A phenylalanine on a β-strand, surrounded by aliphatic and acidic side chains, marked the site on the target, the cell shape determination protein CcmA from Burkholderiales. The binder was a nanobody (VHH) of 122 residues, numbered here sequentially and not by an antibody scheme. All structures were predicted, and the effect of each replacement was inferred from those models, not measured.

Target: MNDQKDMSKENSIFIGEGVVFKGSIKAPNQAIISGKFDGELDARDVLIGASGVVTGKTTAQFVDVKGELNESVISRELLIVRGTGRVRGTVTYGEIEIERGGQVKGDMIQR

Starting nanobody: QVQLVETGGGLVQPGGSLRLSCTASGFTLSDYLMYWVRQAPGKGLEWLSGIYGRRGVKSYARSVKGRFTISRDNAKNTLYLQMNSLQPDDTAVYFCVKNDWDYSDVGVEYYWGQGTQVTVSS

Folding the sequences together gives this model.
């Protein structure tokens, strides 16, 4: 309805399938990753699509993983690992939900 | 088909309370990431609170934490925002937002209600 009120365009980023990015991103609203990201990722919500691969340091309030998330994740409120999701490394979370088939490997730290 | 209808706004004195409701149709509310967002006169959009996952894990912006409470009633397909200790700076149009996350190149789609006005003045 109102294009000026579209939060996906405001303070957000989308990295599509096939994209390879290395660097640091701060997106106060959302970061949606369906490609390959290597580096530091800081957003309110981090959503990793089934084809997404994120490596490095990810910090968010909410993280939803259908693809792959490696090295370090801090999800202050909730980490959801979907059935296809693979999370490996140091995983810090407030609460965690793991669907059947989802995998978390490494150090799990609840705060 | 997706519709969000906010109600419960109005005029309230400083220190007062209001409860906003957002009735959803065309989808099951608990399957999606749902937000409350507001827009004060002359200002941009401010995310206030979200409710996530099957367990309904809640998150709040620093500006409203401790005063506002998000909740949902799955039987009524309704999202709520309980607002306490309201101040003049809380004056805004309040929107219920559905985050329709998409795994493809489309990204995320937001569906918005029409909003409900909250005015806090003495």
């Amino acid at each position: 309805m109102n294009d000026q009120k579209d939060m996906s365009k405001e303070n957000s980023i989308f990295i599509g399938e096939g994209v390879v990015f290395k660097g640091s991103i701060k997106a106060p609203n959302q970061a949606i990753i369906s490609g390959k990201f290597d580096g530091e990722l800081d957003a309110r919500d981090v959503l990793i699509g089934a084809s997404g691969v994120v490596t490095g340091k990810t910090t968010a309030q909410f993280v939803d993983v259908k693809g792959e998330l490696n090295e370090s994740v801090i999800s202050r409120e909730l980490l959801i690992v979907r059935g296809t999701g693979r999370v490996r490394g140091t995983v810090t979370y407030g609460e965690i939900e793991i669907e059947r088939g989802g995998q978390v490997k490494g150090d799990m730290i609840q705060r | 088909q997706v519709q969000l209808v906010e109600t419960g706004g109005g005029l309230v004195q400083p220190g007062g309370s209001l409860r906003l409701s957002c009735t959803a149709s065309g989808f099951t509310l608990s399957d999606y990431l749902m937000y409350w967002v507001r827009q004060a006169p002359g200002k941009g959009l401010e995310w206030l609170s979200g409710i996530y996952g099957r367990r309904g894990v809640k998150s709040y912006a620093r500006s409203v934490k401790g005063r506002f409470t998000i909740s949902r009633d799955n039987a009524k397909n309704t999202l709520y925002l309980q607002m306490n200790s309201l101040q003049p700076d809380d004056t805004a149009v309040y929107f219920c937002v559905k985050n329709d996350w998409d795994y493809s190149d489309v990204g995320v789609e937001y569906y918005w209600g029409q909003g409900t006005q909250v005015t806090v003045s003495s």

In the starting model, that phenylalanine, F62, lay against binder residues L33 and Y52. CDR2 extended over the target's E77, L78, E95 and E97, while CDR3 covered Q30, I32, L47, D64 and K66. The nanobody's framework and the end of CDR3 met the target's N-terminal segment around K5, M7 and S8. Each mutant was compared with the parent, meaning the best design at that point.

L33V, in CDR1, was predicted to be binding-neutral. The leucine had rested on target F62, whereas the shorter valine made no consistent contact, and binder Y52 gained packing against target D45. The leucine's contact therefore appeared dispensable, but the mutant offered no advantage and the parent was kept.

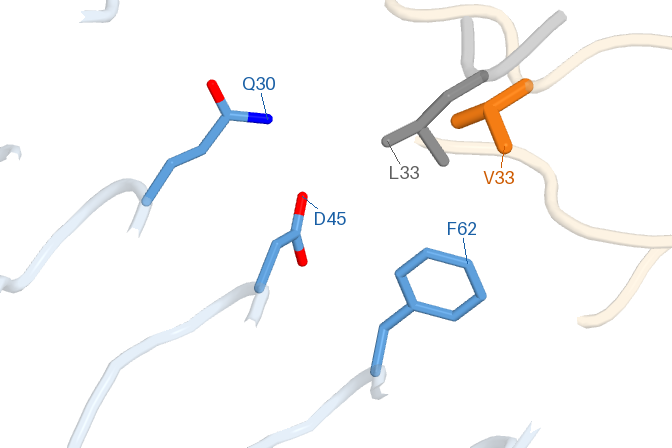
L33V is shown with the old side chain in gray, the new one in orange, and target residues Q30, D45 and F62 in blue. Dashes in these pictures mark polar contacts in a single prediction; the text goes by what most predictions agree on, which may be fewer bonds.

Predicted affinity for the target was reduced after V57R, in CDR2. The valine had fitted against target E77, L78 and E95, and the mutant could not be placed reliably. Although arginine would complement the glutamates in charge, its long side chain may not have suited the space.

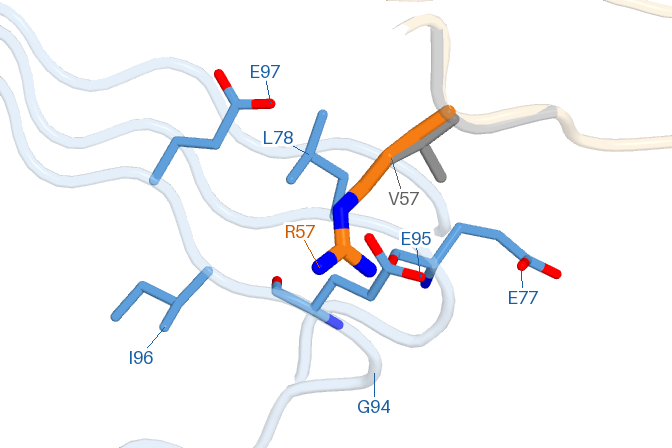
V57R is laid onto the parent's pose, with target E77, L78, E95 and E97 among the residues drawn.

With V57Y, modelled binding weakened. No dependable binding mode emerged to replace the valine's packing on target E77, L78 and E95. Tyrosine offers plenty of nonpolar surface, so its bulk or shape was the more plausible problem.

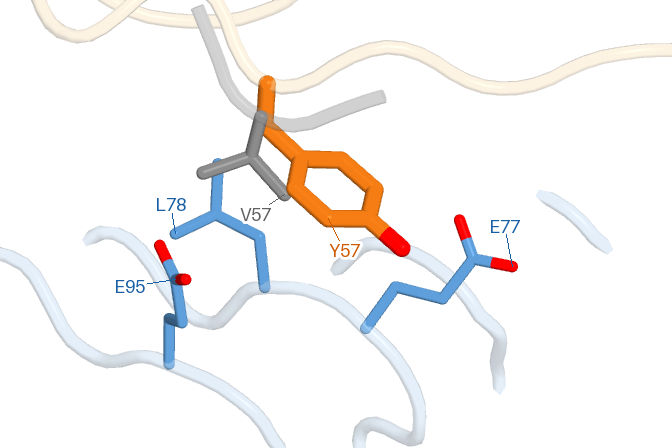
V57Y is shown beside target E77, L78 and E95.

S59R, in CDR2, was a predicted loss for binding. The serine had formed a hydrogen bond with target Q61 and touched E77, while the arginine's contacts remained uncertain. A much longer side chain probably could not reproduce that close polar contact.

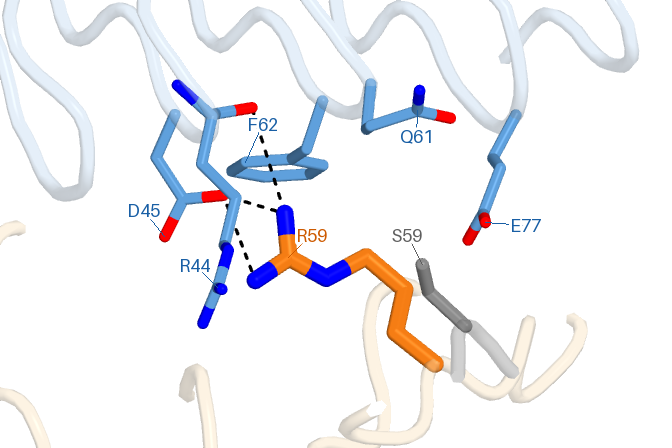
S59R is shown with target R44, D45, Q61, F62 and E77.

Computed affinity fell after Y110F, in CDR3. The tyrosine had packed against target M7 and S8 and hydrogen-bonded to Q30. The mutant gave no trustworthy complex, but because phenylalanine lacks only the hydroxyl, the result suggested that a polar group mattered here.

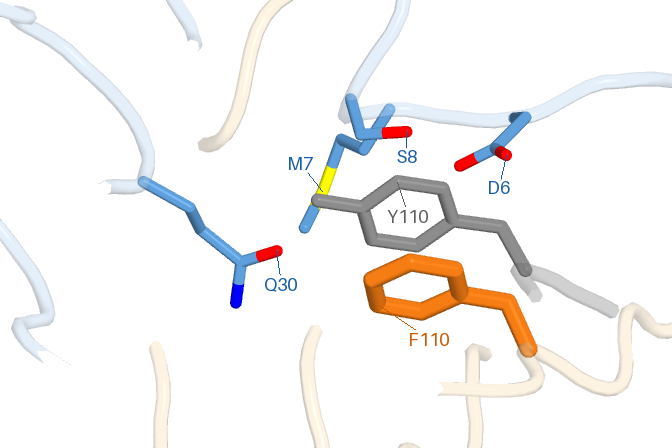
Y110F is shown near target D6, M7, S8 and Q30.

With L33F, binding was predicted to weaken. An aromatic ring might in principle have extended the leucine's contact with target F62, yet the model found no convincing arrangement. Since valine had been tolerated, this position seemed to accept a loss of volume more readily than added bulk.

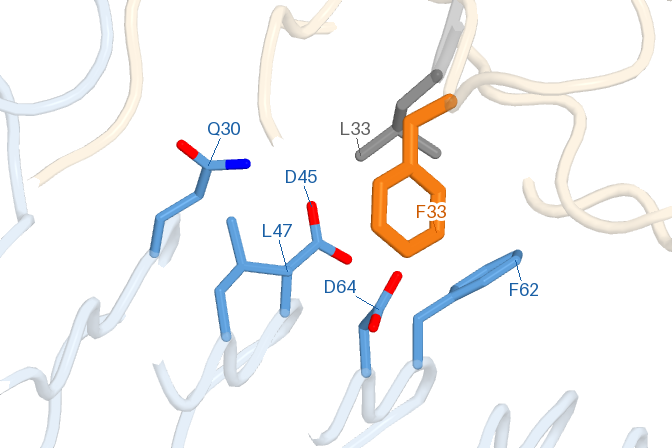
L33F is shown among target Q30, D45, L47, F62 and D64.

G53V, in CDR2, was neutral for predicted binding. The glycine had only grazed target L78, I80 and E97, and the valine found no lasting partner. Elsewhere, the backbone of binder D105 gained a hydrogen bond to target S34, while binder S59 lost its bond to Q61, changes that may have offset each other.

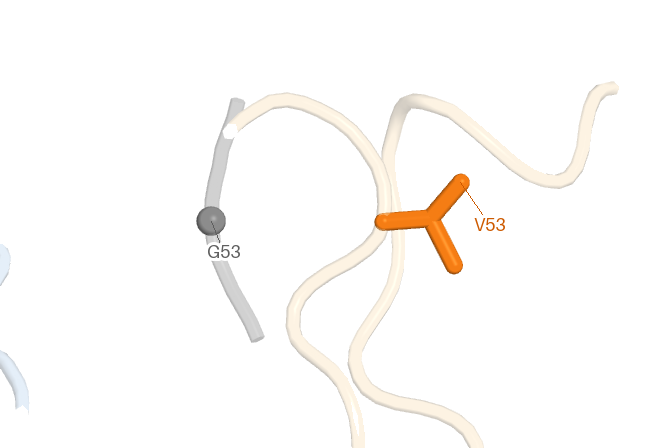
G53V is shown with the parent laid onto the new pose and no target residue near enough to be drawn.

Expected affinity was essentially unchanged after R55S, also in CDR2. The arginine had formed a salt bridge with target E95, a hydrogen bond to the backbone of I96, and another from its own backbone to E97. Serine bonded only to E97, which suggested that the salt bridge contributed little, as is common for ion pairs open to water.

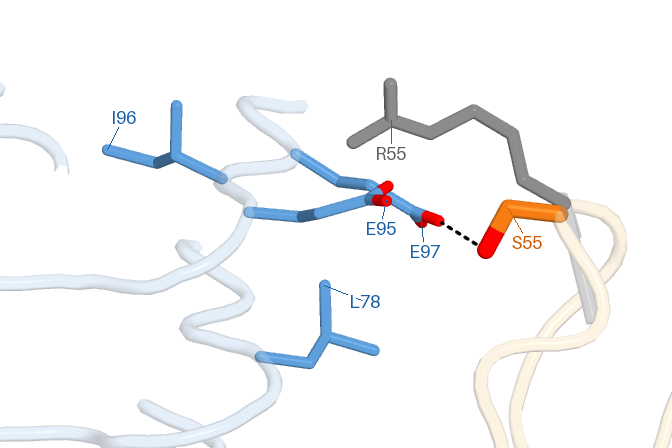
R55S is shown alongside target L78, E95, I96 and E97.

With G53K, modelled binding held steady. In place of the glycine's marginal contacts, the lysine brought a positive charge close to target R82, and the backbone of binder S104 gained a hydrogen bond to target K66. Any repulsion was apparently mild or compensated. None of these neutral replacements was carried forward.

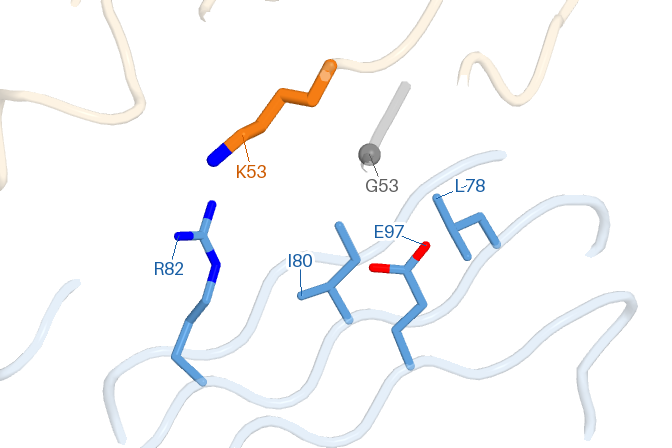
G53K is shown with target L78, I80, R82 and E97.

L33K was a computed loss for binding. It exchanged the leucine on target F62 for a long, charged side chain, and the resulting complex was poorly defined. Taken with the valine and phenylalanine mutants, this pointed to a preference for an aliphatic residue no larger than leucine, despite the nearby target D45.

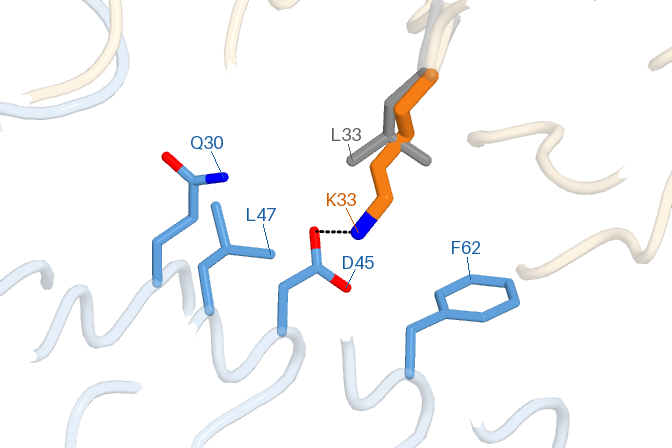
L33K is shown beside target Q30, D45, L47 and F62.

Predicted affinity declined after Y52V, in CDR2. The tyrosine had spanned target F62 and L78, and without it the nanobody was not positioned with confidence. Valine is also hydrophobic, but it presumably lacked the reach and flat surface needed to cover this patch.

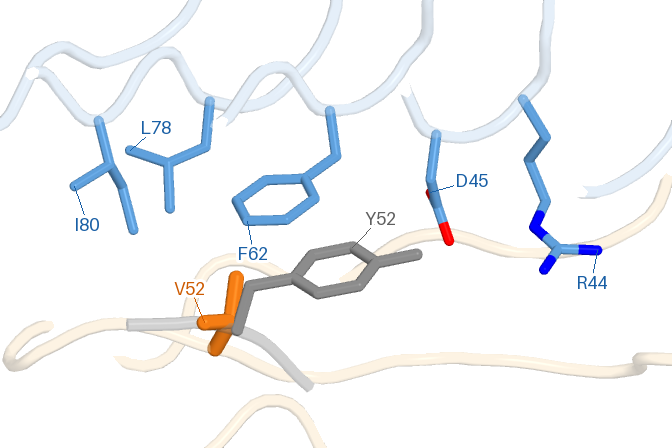
Y52V is shown near target R44, D45, F62, L78 and I80.

With V57L, computed binding weakened. The mutant's geometry was too uncertain to show what became of the packing on target E77, L78 and E95. Leucine is only one carbon larger than valine but branches farther from the backbone, so the position appeared sensitive to shape even among aliphatic residues.

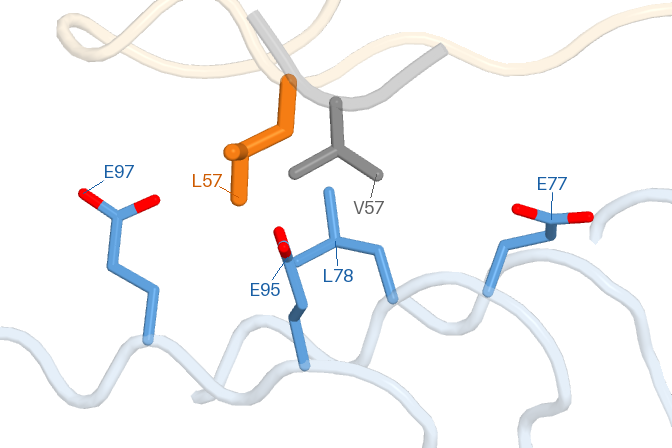
V57L is shown with target E77, L78, E95 and E97.

V57D was a loss for predicted binding. Aspartate is close to valine in size, but it would put a negative charge beside target E77 and E95 and offer less nonpolar surface to L78. Repulsion was a reasonable inference, although there was no reliable structure to confirm it.

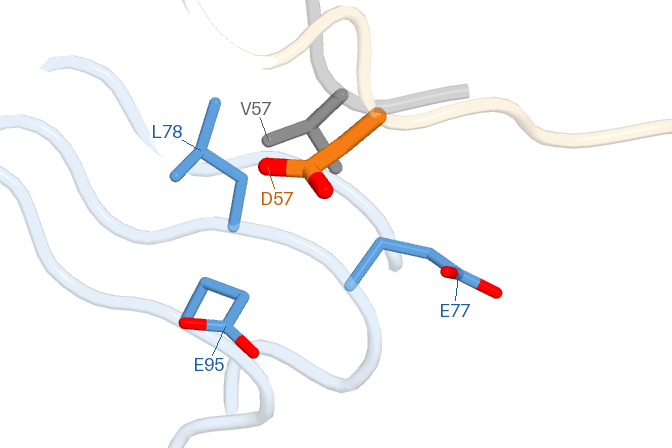
V57D is shown next to target E77, L78 and E95.

Modelled affinity was reduced after N99H, in CDR3. The asparagine had hydrogen-bonded to target Q30, and the histidine's contacts could not be established. Histidine can also donate and accept hydrogen bonds, but its larger ring may have been unable to match the amide's geometry.

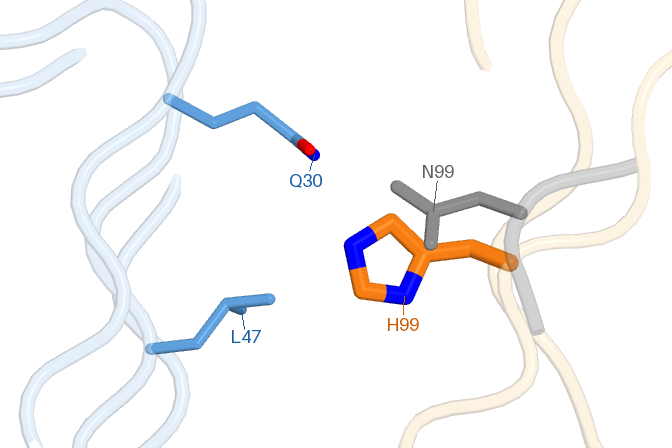
N99H is shown with target Q30 and L47.

With V57T, predicted binding improved. Threonine preserved the valine's packing against target E77 and L78 and turned the contact with E95 into a hydrogen bond. Unlike arginine, tyrosine, leucine and aspartate, it shares valine's compact β-branched shape, which probably let it offer a hydroxyl to the carboxylate without disturbing the fit. This mutant became the parent.

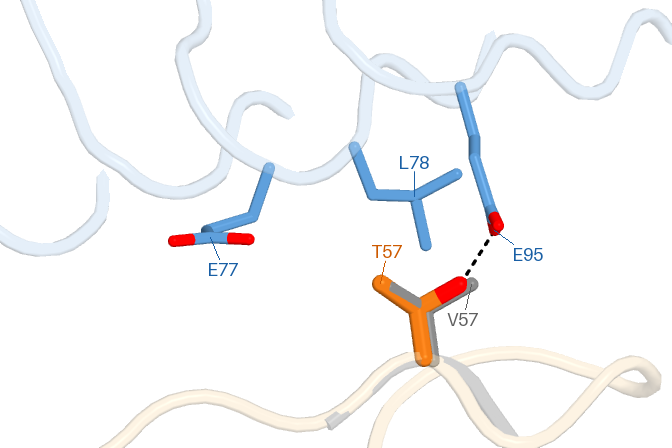
V57T is shown beside target E77, L78 and E95.

S59Y, made on the V57T parent, was an expected loss for binding. The serine had still been hydrogen-bonded to target Q61, whereas the mutant settled into no credible orientation. Tyrosine carries its hydroxyl much farther from the backbone, and together with S59R the result implied that large residues fitted poorly here.

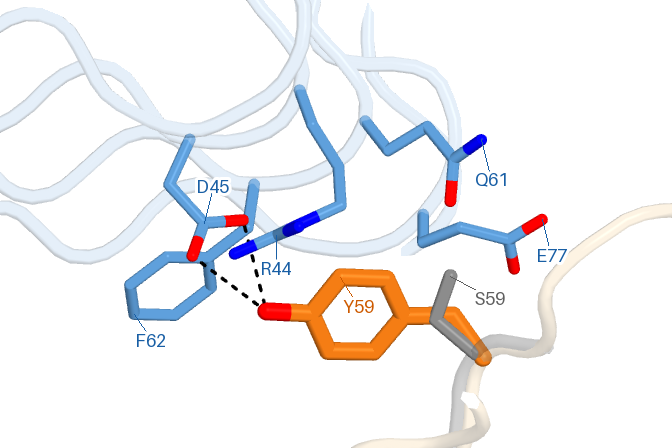
S59Y is shown among target R44, D45, Q61, F62 and E77.

Predicted affinity was greatly improved after D102S, in CDR3. The aspartate had formed a salt bridge with target R82 but also lay close to the like-charged D64. Serine gave up the salt bridge and made a backbone hydrogen bond to target K66, while the neighbouring binder W101 lost its own backbone bond to that residue.

The changes extended beyond CDR3. Binder Y52 switched its hydrogen bond from target D45 to D64 and packed against D64 as well, binder L33 gained contact with D45, and binder Y35 lost its bond to target Q30. Relief of the repulsion near D64, with the accompanying rearrangement, plausibly outweighed the lost ion pair. V57T/D102S became the parent.

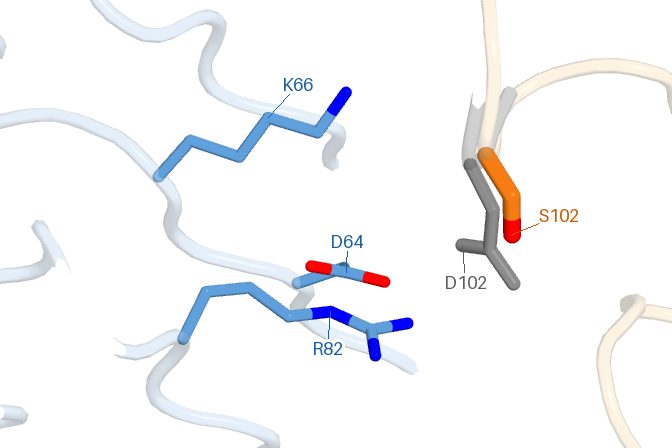
D102S is shown with target D64, K66 and R82.

With Y110Q, modelled binding improved. In this parent, the tyrosine had lain against target M7, S8 and Q30 and hydrogen-bonded to N29. Glutamine kept the packing on M7 and S8 and bonded to the backbone of M7. Binder Y35 regained its bond to target Q30, and binder W47 packed against M7. The backbone bond to target S34 passed from binder D105 to S104, while the salt bridges from binder R55 to target E95 and from binder D105 to target K66 were lost.

Read alongside Y110F, this suggested that hydrogen bonding mattered more than an aromatic ring at position 110, although the two mutants had different parents. The replacement was retained.

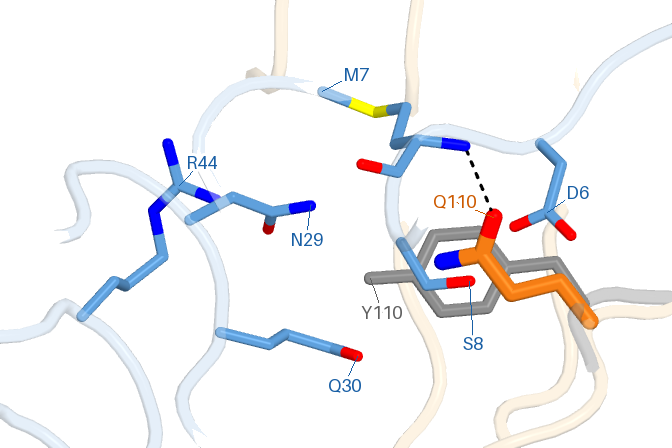
Y110Q is shown near target D6, M7, S8, N29, Q30 and R44.

The best design overall was V57T/D102S/Y110Q. It had a confidently modelled interface and was predicted to bind far better than the starting nanobody.

Final nanobody: QVQLVETGGGLVQPGGSLRLSCTASGFTLSDYLMYWVRQAPGKGLEWLSGIYGRRGTKSYARSVKGRFTISRDNAKNTLYLQMNSLQPDDTAVYFCVKNDWSYSDVGVEQYWGQGTQVTVSS

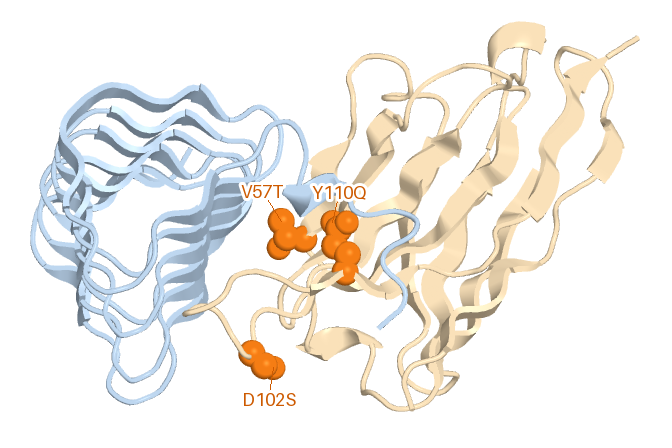
The whole final complex is shown with the target in pale blue, the binder in pale orange, and the side chains of T57, S102 and Q110 as orange spheres.

Overall, the predictions favored a binder that covered the target's hydrophobic strand residues and met their acidic neighbours with neutral hydrogen-bonding groups. Binder Y52 did both, packing on target F62 and I80 while bonding to D64 and R82. Around it, the preferred residues were a modest aliphatic side chain at 33, a small polar one at 59 facing target Q61, and a compact β-branched one at 57, best of all threonine with its bond to target E95. In CDR3, the models preferred asparagine at 99 for target Q30, serine over aspartate at 102 near D64, and glutamine at 110 for the backbone of M7. Binder Y35, W47, W101, V108 and W112 also contributed contacts, but their requirements were not tested.

The predictions disfavored larger side chains at binder positions 33, 57, 59 and 99, a small aliphatic residue at 52, a purely nonpolar ring at 110, and negative charge at 57 or 102 beside the target's carboxylates. Positions 53 and 55 tolerated the replacements tried, and added positive charge brought no predicted benefit anywhere it was introduced. On this surface, the models favored close fit and uncharged hydrogen bonds over additional bulk or salt bridges.